Student: What surface does the binder cover on this target, a Phormidesmis protein annotated as a prokaryotic membrane lipoprotein lipid attachment site?

The target sequence: MSNSPRQMLLPLLIAITLAGCAGHPPEPPSVTETSAARADLADRVQFIENYVTFRRKYVKLDYDVMYQNNGGGLIPAPSDWDIRLIAEVPPAEIDDWVPVGADKIAVSQPEWLRELPGSIERNGITEWYRKSGTVVAIDRTRSIVAYWNTTMPE

The starting minibinder: MSSVEFEVNGKKYKVEVTPITNVKISKISAKVRVIDGLPHVLVRVRRGSRPLLLIHLFFLPDGEIYIKANNPSREKEPLKFKVKVEELK

The two are predicted to dock like this:
Amino acid sequence: MSNSPRQMLLPLLIAITLAGCAGHPPEPPSVTETSAARADLADRVQFIENYVTFRRKYVKLDYDVMYQNNGGGLIPAPSDWDIRLIAEVPPAEIDDWVPVGADKIAVSQPEWLRELPGSIERNGITEWYRKSGTVVAIDRTRSIVAYWNTTMPE
Amino acid sequence: MSSVEFEVNGKKYKVEVTPITNVKISKISAKVRVIDGLPHVLVRVRRGSRPLLLIHLFFLPDGEIYIKANNPSREKEPLKFKVKVEELK
């Protein structure tokens, strides 16, 4: 009777590298863009969906996206990104934004949220979550979500 | 002028970054790791929460350093920086 196969515990760095190389879809092009570049909600949603893996409904959406595809040149490097958004979403969907297993955290008036473009109200958001490189804030009364996902956390 | 120091293969290095474009740097940091068998350093230059310059350094077996730099700027023109990389003795 054979034992379970041994699993190699790979460093986080190697796991990231393998995921980036292992035959997955082409990475999106490099971009630095905020929602100020697109007036129409549908255009904003179509844009953000090139850079996030989730598909959500939005009543309002503002974003600040930096994505750098580092696959070119003499030595490919892992891509860099810093994807930020604030949105009004359907109230029934707000809980879907909290990553499974996220830790509740305390956050006070972060600069990244204040710097997001547009007029979606963002003061006084008290419910914050973190998992890995993702931070999510939700305001259930106003049905607002703020989301930050980055390869370069503080 | 901002700078950061780090160690790779038992040797110390310093990266200095000086804006040419009139922009203020509030933080510079370095993260050391290994990518595909090569020592790698990511130098990140920031103003508050905004990244201004990302510098990837790959330390090659022959002793050379391959450098790849990104300007994640929202301006029509990229922010410009002078970058100096040196080994410290």
């Amino acid at each position: 009777m054979s034992n379970s196969p041994r699993q190699m515990l790979l460093p986080l760095l190697i796991a990231i590298t393998l995921a980036g190389c292992a035959g997955h879809p082409p990475e999106p092009p490099s971009v630095t863009e905020t929602s100020a570049a697109r007036a129409d909600l549908a255009d904003r949603v179509q844009f953000i969906e090139n850079y996030v893996t989730f598909r959500r409904k939005y009543v309002k959406l503002d974003y600040d996206v930096m994505y750098q595809n580092n696959g070119g040149g003499l030595i490919p490097a892992p891509s860099d990104w810093d994807i930020r958004l604030i949105a009004e979403v359907p109230p029934a969907e707000i809980d879907d934004w909290v990553p499974v297993g996220a830790d509740k955290i305390a956050v006070s008036q972060p600069e990244w949220l204040r710097e997001l473009p547009g007029s979606i109200e963002r003061n006084g958001i008290t419910e914050w979550y973190r998992k890995s490189g993702t931070v999510v804030a939700i305001d259930r009364t106003r049905s607002i979500v703020a989301y930050w996902n980055t390869t370069m956390p503080e | 002028m901002s700078s950061v120091e780090f160690e790779v293969n038992g040797k110390k290095y310093k990266v200095e970054v000086t804006p040419i474009t009139n922009v203020k740097i509030s933080k510079i940091s370095a993260k050391v790791r290994v990518i595909d068998g090569l020592p790698h350093v990511l130098v990140r230059v920031r103003r508050g929460s905004r990244p201004l310059l990302l510098i990837h350094l790959f330390f090659l077996p022959d002793g050379e350093i391959y450098i790849k730099a990104n300007n994640p700027s929202r301006e029509k023109e990229p922010l410009k920086f002078k970058v100096k990389v040196e080994e410290l003795k």

Tutor: It lies across several strands and loops, reaching a helix at one edge. The target offers a nonpolar loop around Ile75, Ala77 and Pro78, two methionines, Met66 and Met152, and charged residues including Asp64, Asp80, Arg84 and Glu115. All structures and binding outcomes here come from prediction, with nothing measured. Mutations are always in the binder, and each variant is compared with the baseline, the best design so far.

Student: What happens with Leu60Gln and Pro72Arg?

Tutor: The variant ranks lower. Arg72 keeps proline's contact with target Met66 and adds hydrogen bonds to Val31, Thr32 and Gln68, while position 60 still only grazes target Ile75. But the binder shifts, and its Arg50 loses a salt bridge to target Glu115, so the new bonds may come at a cost elsewhere.

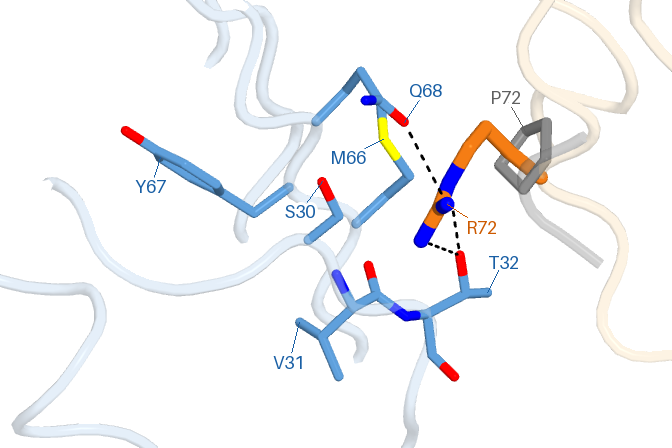
Pro72Arg near target Thr32, Met66 and Gln68, with the old binder laid onto the new pose, the old side chain gray, the new one orange and target residues blue. These views use one predicted model apiece and draw its polar contacts as dashes; only those that persist from model to model count as bonds in the text.

Student: And Ile35Phe, Ser49Asp, Pro51Ile and Arg74Lys?

Tutor: They are predicted to weaken binding greatly, and the binder cannot be placed reliably. In the baseline, Ile35 touches target Pro78, Ser49 bonds through its backbone to target Arg84, and Arg74 pairs with target Asp64. Aspartate at 49 may be repelled by the target's nearby glutamates, though no single cause is isolated.

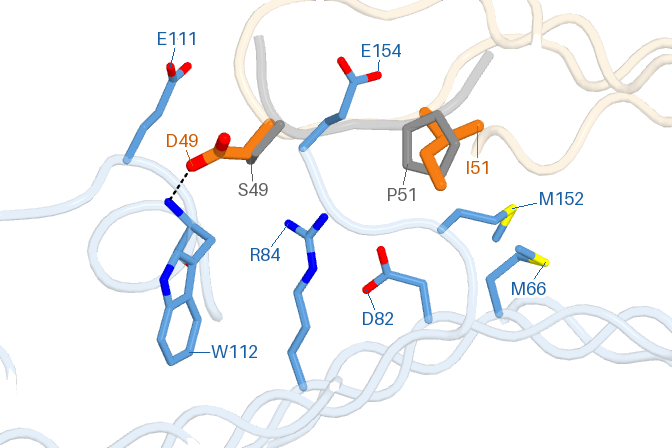
Ser49Asp and Pro51Ile near target Met66, Asp82, Arg84 and Glu111.

Student: What about Leu42Asp, Arg46Ala, His56Tyr and Leu60Phe?

Tutor: This set ranks far lower, with no dependable model of the complex. It replaces His56, which hydrogen-bonds to target Asp80, and Arg46, which touches target Glu154. It also puts a negative charge at 42, close to that same Asp80, a plausible source of repulsion.

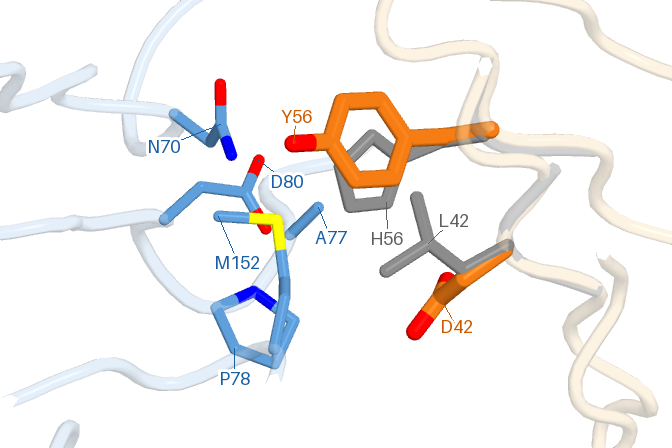
His56Tyr and Leu42Asp near target Ala77 and Asp80, with the variant laid onto the earlier pose.

Student: How do His56Ser and Phe58Tyr fare?

Tutor: The calculation strongly disfavors them and leaves the binding arrangement uncertain. Serine may be too short to reach target Asp80 as His56 does, and tyrosine adds a hydroxyl where Phe58 rests against the target's nonpolar Ile75 and Ala77. Either could be responsible.

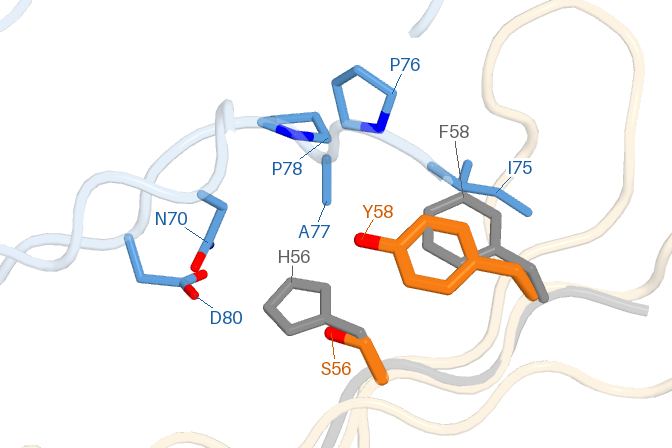
Phe58Tyr and His56Ser near target Ile75, Ala77 and Asp80, with the variant laid onto the earlier pose.

Student: What does Asn70Ser do?

Tutor: It is predicted to strengthen binding and enters the baseline. The binder's asparagine touches target Gln68 and hydrogen-bonds to the target's own Asn70; serine keeps the first contact and drops the bond. A smaller side chain may fit more easily, but the contacts alone don't explain the gain.

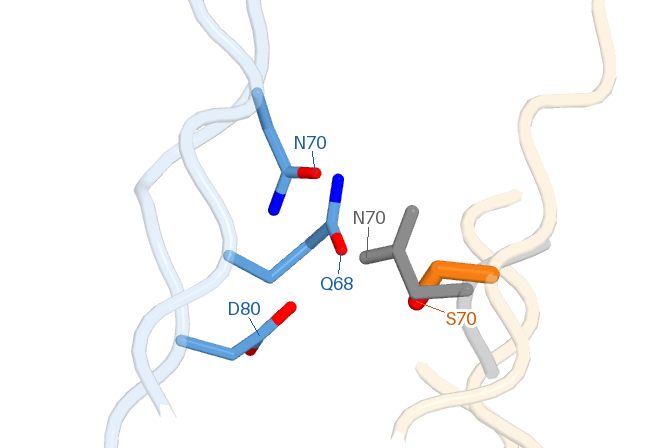
Asn70Ser beside target Gln68, Asn70 and Asp80.

Student: Next, Leu38Phe, Arg50Gln, Leu54Lys and Tyr66Glu?

Tutor: That variant ranks far lower and has no trustworthy placement. Arg50's salt bridge to target Asp64 cannot survive as glutamine. Charges also replace Leu54, which lies against target Asp80 and Met152, and Tyr66, which covers target Leu74 and Ile75. Burying charge on nonpolar surface is usually costly.

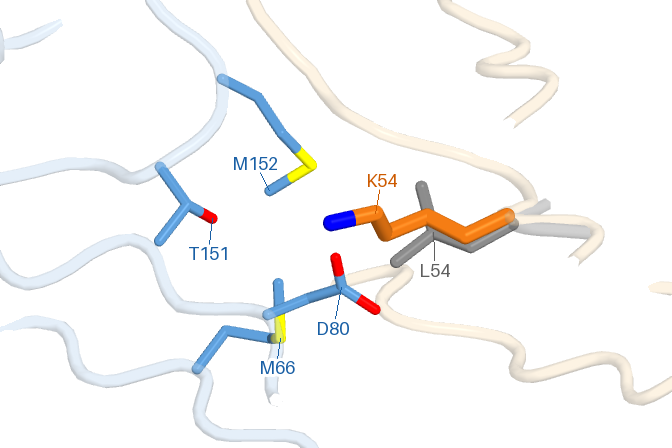
Leu54Lys near target Met66, Asp80 and Met152, with the variant laid onto the earlier pose.

Student: And Ile35Tyr, Glu64Ser, Pro72Val and Glu77Pro?

Tutor: The calculation favors them, and all four are carried forward. Tyr35 covers target Ala77 as well as Pro78, and Val72 reaches target Gln68 as well as Met66. Positions 64 and 77 make no lasting target contact before or after. Broader packing is a reasonable explanation, although the credit belongs to the group.

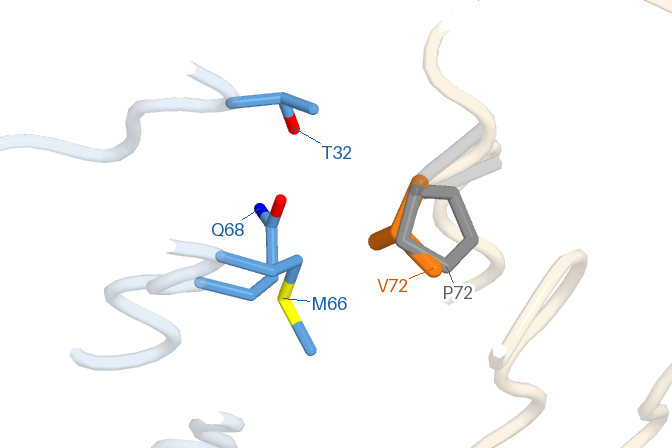
Pro72Val near target Thr32, Met66 and Gln68.

Student: What comes of Leu42Ile, Arg44Glu, Leu60Phe and Lys68Ile?

Tutor: Predicted binding is much weaker. Lys68 hydrogen-bonds to the target backbone at Asn70, Gly72 and Ile75, which isoleucine's side chain cannot do. Phe60 gains contact with target Ile75 and Glu44 with target Pro153, but the binder moves and its Phe58 leaves Ile75. The lost lysine bonds are one likely contributor.

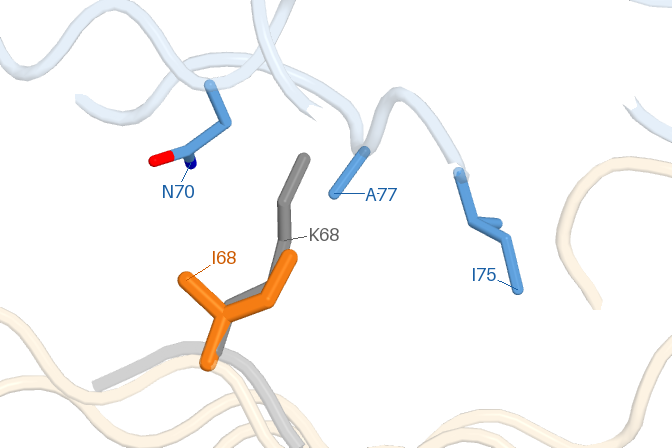
Lys68Ile near target Asn70, Ile75 and Ala77, with the old binder laid onto the new pose.

Student: How about Asp36Glu with Pro51Arg?

Tutor: The ranking is essentially unchanged, so the baseline stays. Position 36 has no stable target contact either way. Pro51 touches target Met152, whereas Arg51 forms salt bridges with target Asp64 and Asp82, close to the like charge of Arg84. The binder shifts and its Arg50 loses Asp64, so gains and losses may cancel.

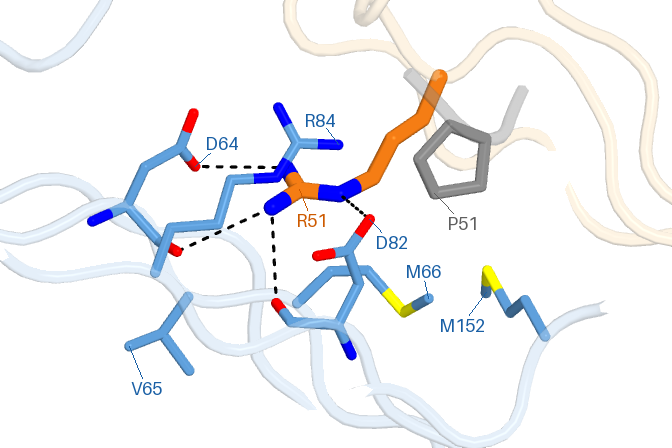
Pro51Arg among target Asp64, Met66, Asp82 and Arg84.

Student: What about Tyr35Ser and Ser49Glu?

Tutor: They rank far lower. Ser35 only skims the target's Ala77 and Pro78, which the tyrosine ring covers. Glu49 keeps a backbone bond to target Arg84 and gains one to Trp112, but brings its negative charge near target Glu111. The binder shifts, and lost packing and repulsion could both contribute.

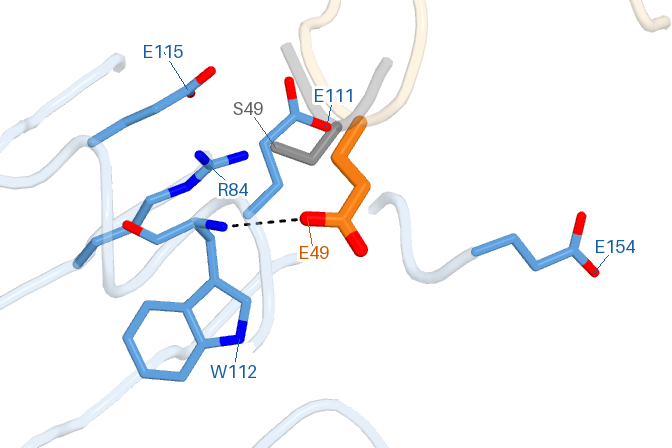
Ser49Glu near target Arg84, Glu111, Trp112 and Glu115.

Student: And Leu38Met with Lys68Asn?

Tutor: This pair is predicted to weaken binding. Met38 makes less contact with target Ile75 than leucine does, and Asn68 holds none of lysine's bonds to the target backbone. Asparagine can donate hydrogen bonds, so reach may be what it lacks.

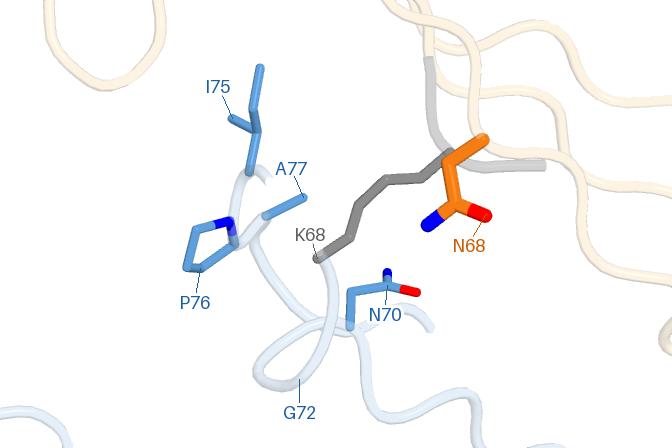
Lys68Asn near target Asn70, Gly72 and Ile75.

Student: What follows from Arg44Met, Leu54Asn, Tyr66Gln and Val72Gly?

Tutor: The variant is heavily disfavored by the calculation. Met44 still touches target Met152, but Asn54 loses that contact, Gln66 gives up target Leu74, and Gly72 hardly reaches target Met66. Binder Arg46 gains a salt bridge to target Asp82, which apparently cannot offset the thinner nonpolar packing.

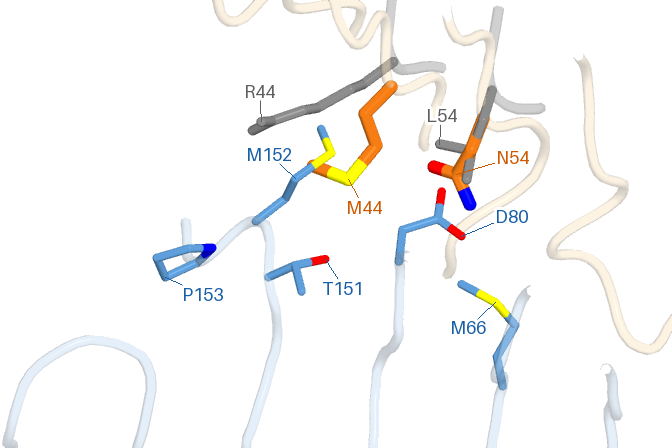
Leu54Asn and Arg44Met near target Asp80, Met152 and Pro153.

Student: And Ser49Gly, Leu54Lys, His56Phe and Lys76Glu?

Tutor: These rank far lower, with no reliable complex to inspect. Glycine removes Ser49's side-chain bond to target Arg84, phenylalanine cannot make His56's bonds to target Asn70 and Asp80, and lysine again replaces the leucine against target Met152. Lys76 has no persistent target contact to lose.

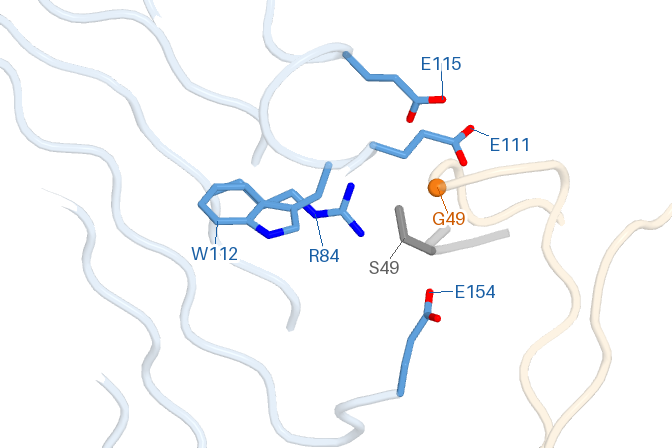
Ser49Gly near target Arg84, Glu111 and Glu115.

Student: How do Ser70Asn and Val72Met compare?

Tutor: The calculation disfavors them. The restored asparagine trades Ser70's hydrogen bond to target Gln68 for one to target Asn70, while Met72 touches the same target residues as valine, Met66 and Gln68. This agrees with the earlier preference for serine, though methionine may contribute.

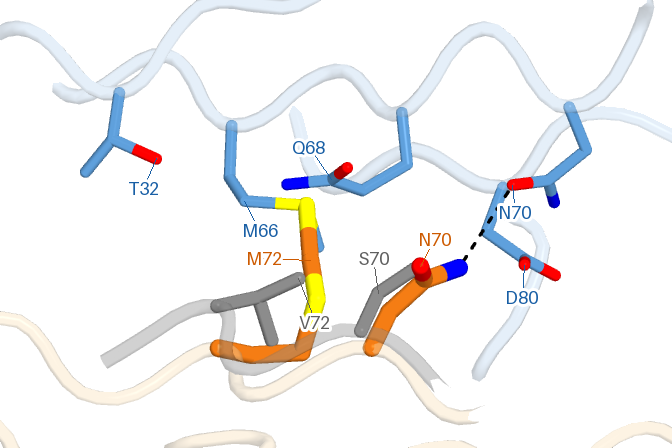
Val72Met and Ser70Asn near target Met66, Gln68 and Asn70.

Student: What does Pro51Arg do alone?

Tutor: It is predicted to weaken binding substantially. Arginine again bridges target Asp64 and Asp82 near Arg84, this time without bonding to their backbones. The binder shifts, losing its Arg50 bridge to target Asp64 and its Ser49 side-chain bond to target Arg84. New salt bridges can displace existing ones.

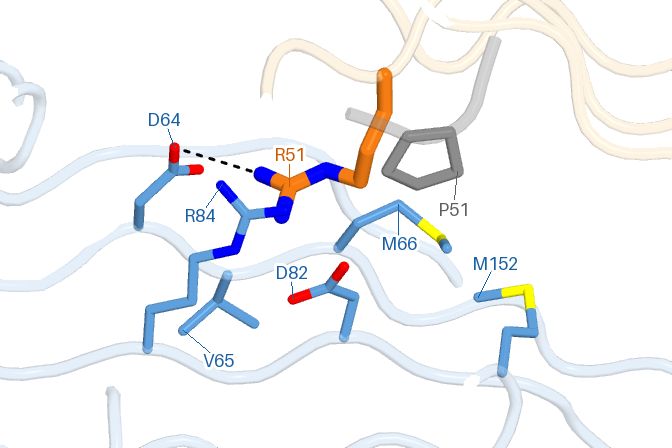
Pro51Arg near target Asp64, Asp82, Arg84 and Met152.

Student: What about Phe58Thr and Lys68Ala?

Tutor: They rank lower. Thr58 keeps target Ile75 but loses Ala77, and Ala68 makes none of lysine's backbone bonds. Both loosen contact with the same target loop, which probably explains the drop.

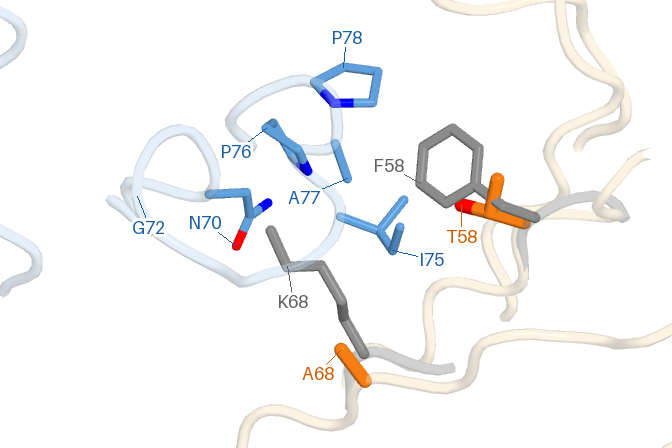
Phe58Thr and Lys68Ala near target Asn70, Gly72, Ile75 and Ala77.

Student: And His40Gln with Pro51Arg?

Tutor: This variant ranks higher and becomes the baseline. His40 touches target Pro78, whereas Gln40 hydrogen-bonds to the backbone of target Pro76 and touches Ala77. Arg51 engages both the side chains and backbones of target Asp64 and Asp82, again displacing binder Arg50 from Asp64. Since Pro51Arg alone ranks far lower, Gln40 makes the difference in this pairing. It may hold the target loop in the shifted arrangement, where histidine loses its contact.

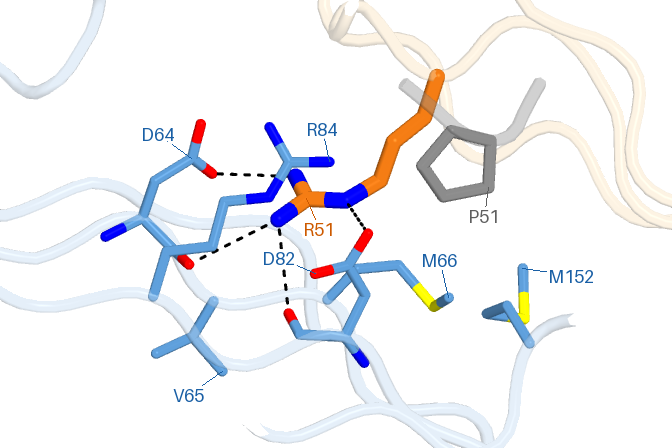
Pro51Arg beside target Asp64, Met66, Asp82 and Arg84.

Student: What does Ser29Ala change?

Tutor: Predicted binding stays about the same, and the baseline keeps serine. Alanine retains contact with target Pro153 but loses the hydrogen bond to the backbone of target Glu154, suggesting that this bond adds little.

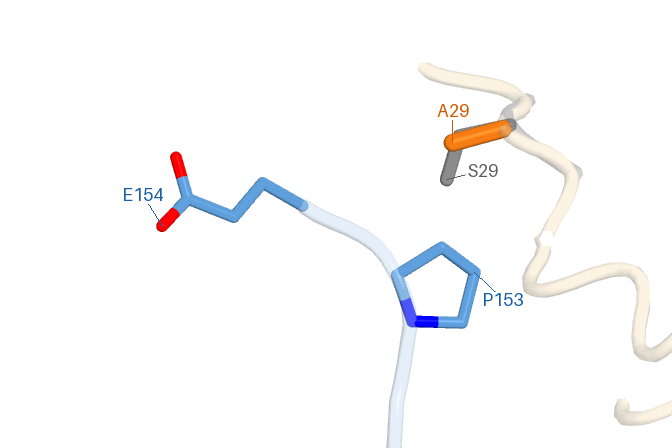
Ser29Ala beside target Pro153 and Glu154.

Student: Which design is best overall?

Tutor: The one carrying Ile35Tyr, His40Gln, Pro51Arg, Glu64Ser, Asn70Ser, Pro72Val and Glu77Pro. It ranks far higher than the start, and its interface is predicted with confidence.

Its sequence: MSSVEFEVNGKKYKVEVTPITNVKISKISAKVRVYDGLPQVLVRVRRGSRRLLLIHLFFLPDGSIYIKASNVSREKPPLKFKVKVEELK

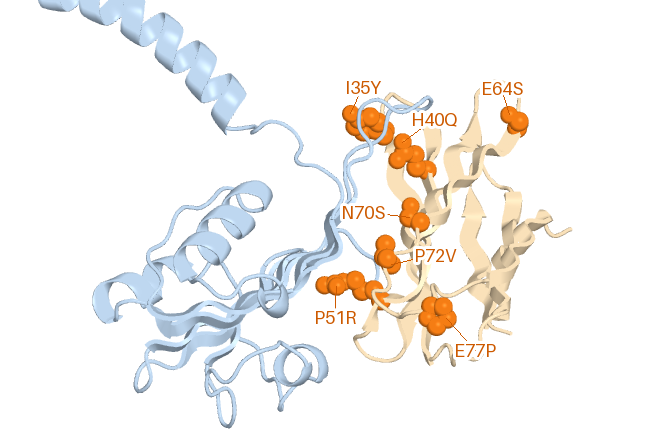
The whole final complex, with the target pale blue, the binder pale orange and side chains that differ from the start as orange spheres.

Student: So what does this target want from a binder?

Tutor: The predictions favor covering the target loop from Ile75 to Pro78 with large side chains, binder Tyr35, Phe58 and Tyr66, and meeting the target methionines with nonpolar ones, Leu54 at Met152 and Val72 at Met66. They favor polar groups of suitable reach: binder Lys68 toward target Asn70, His56 toward target Asp80, a small Ser70 against target Gln68, and Ser49 near target Arg84 and Glu111. Binder arginines at 50, 51 and 74 meet the target's acidic Glu115, Asp82 and Asp64, but Arg51 improves the ranking only alongside Gln40.

They disfavor variants with acidic residues at binder positions 42, 44 or 49, polar or charged replacements for Leu54 and Tyr66, or the loss of His56 or Lys68. Most of those mutations come in groups, so each individual preference remains an inference.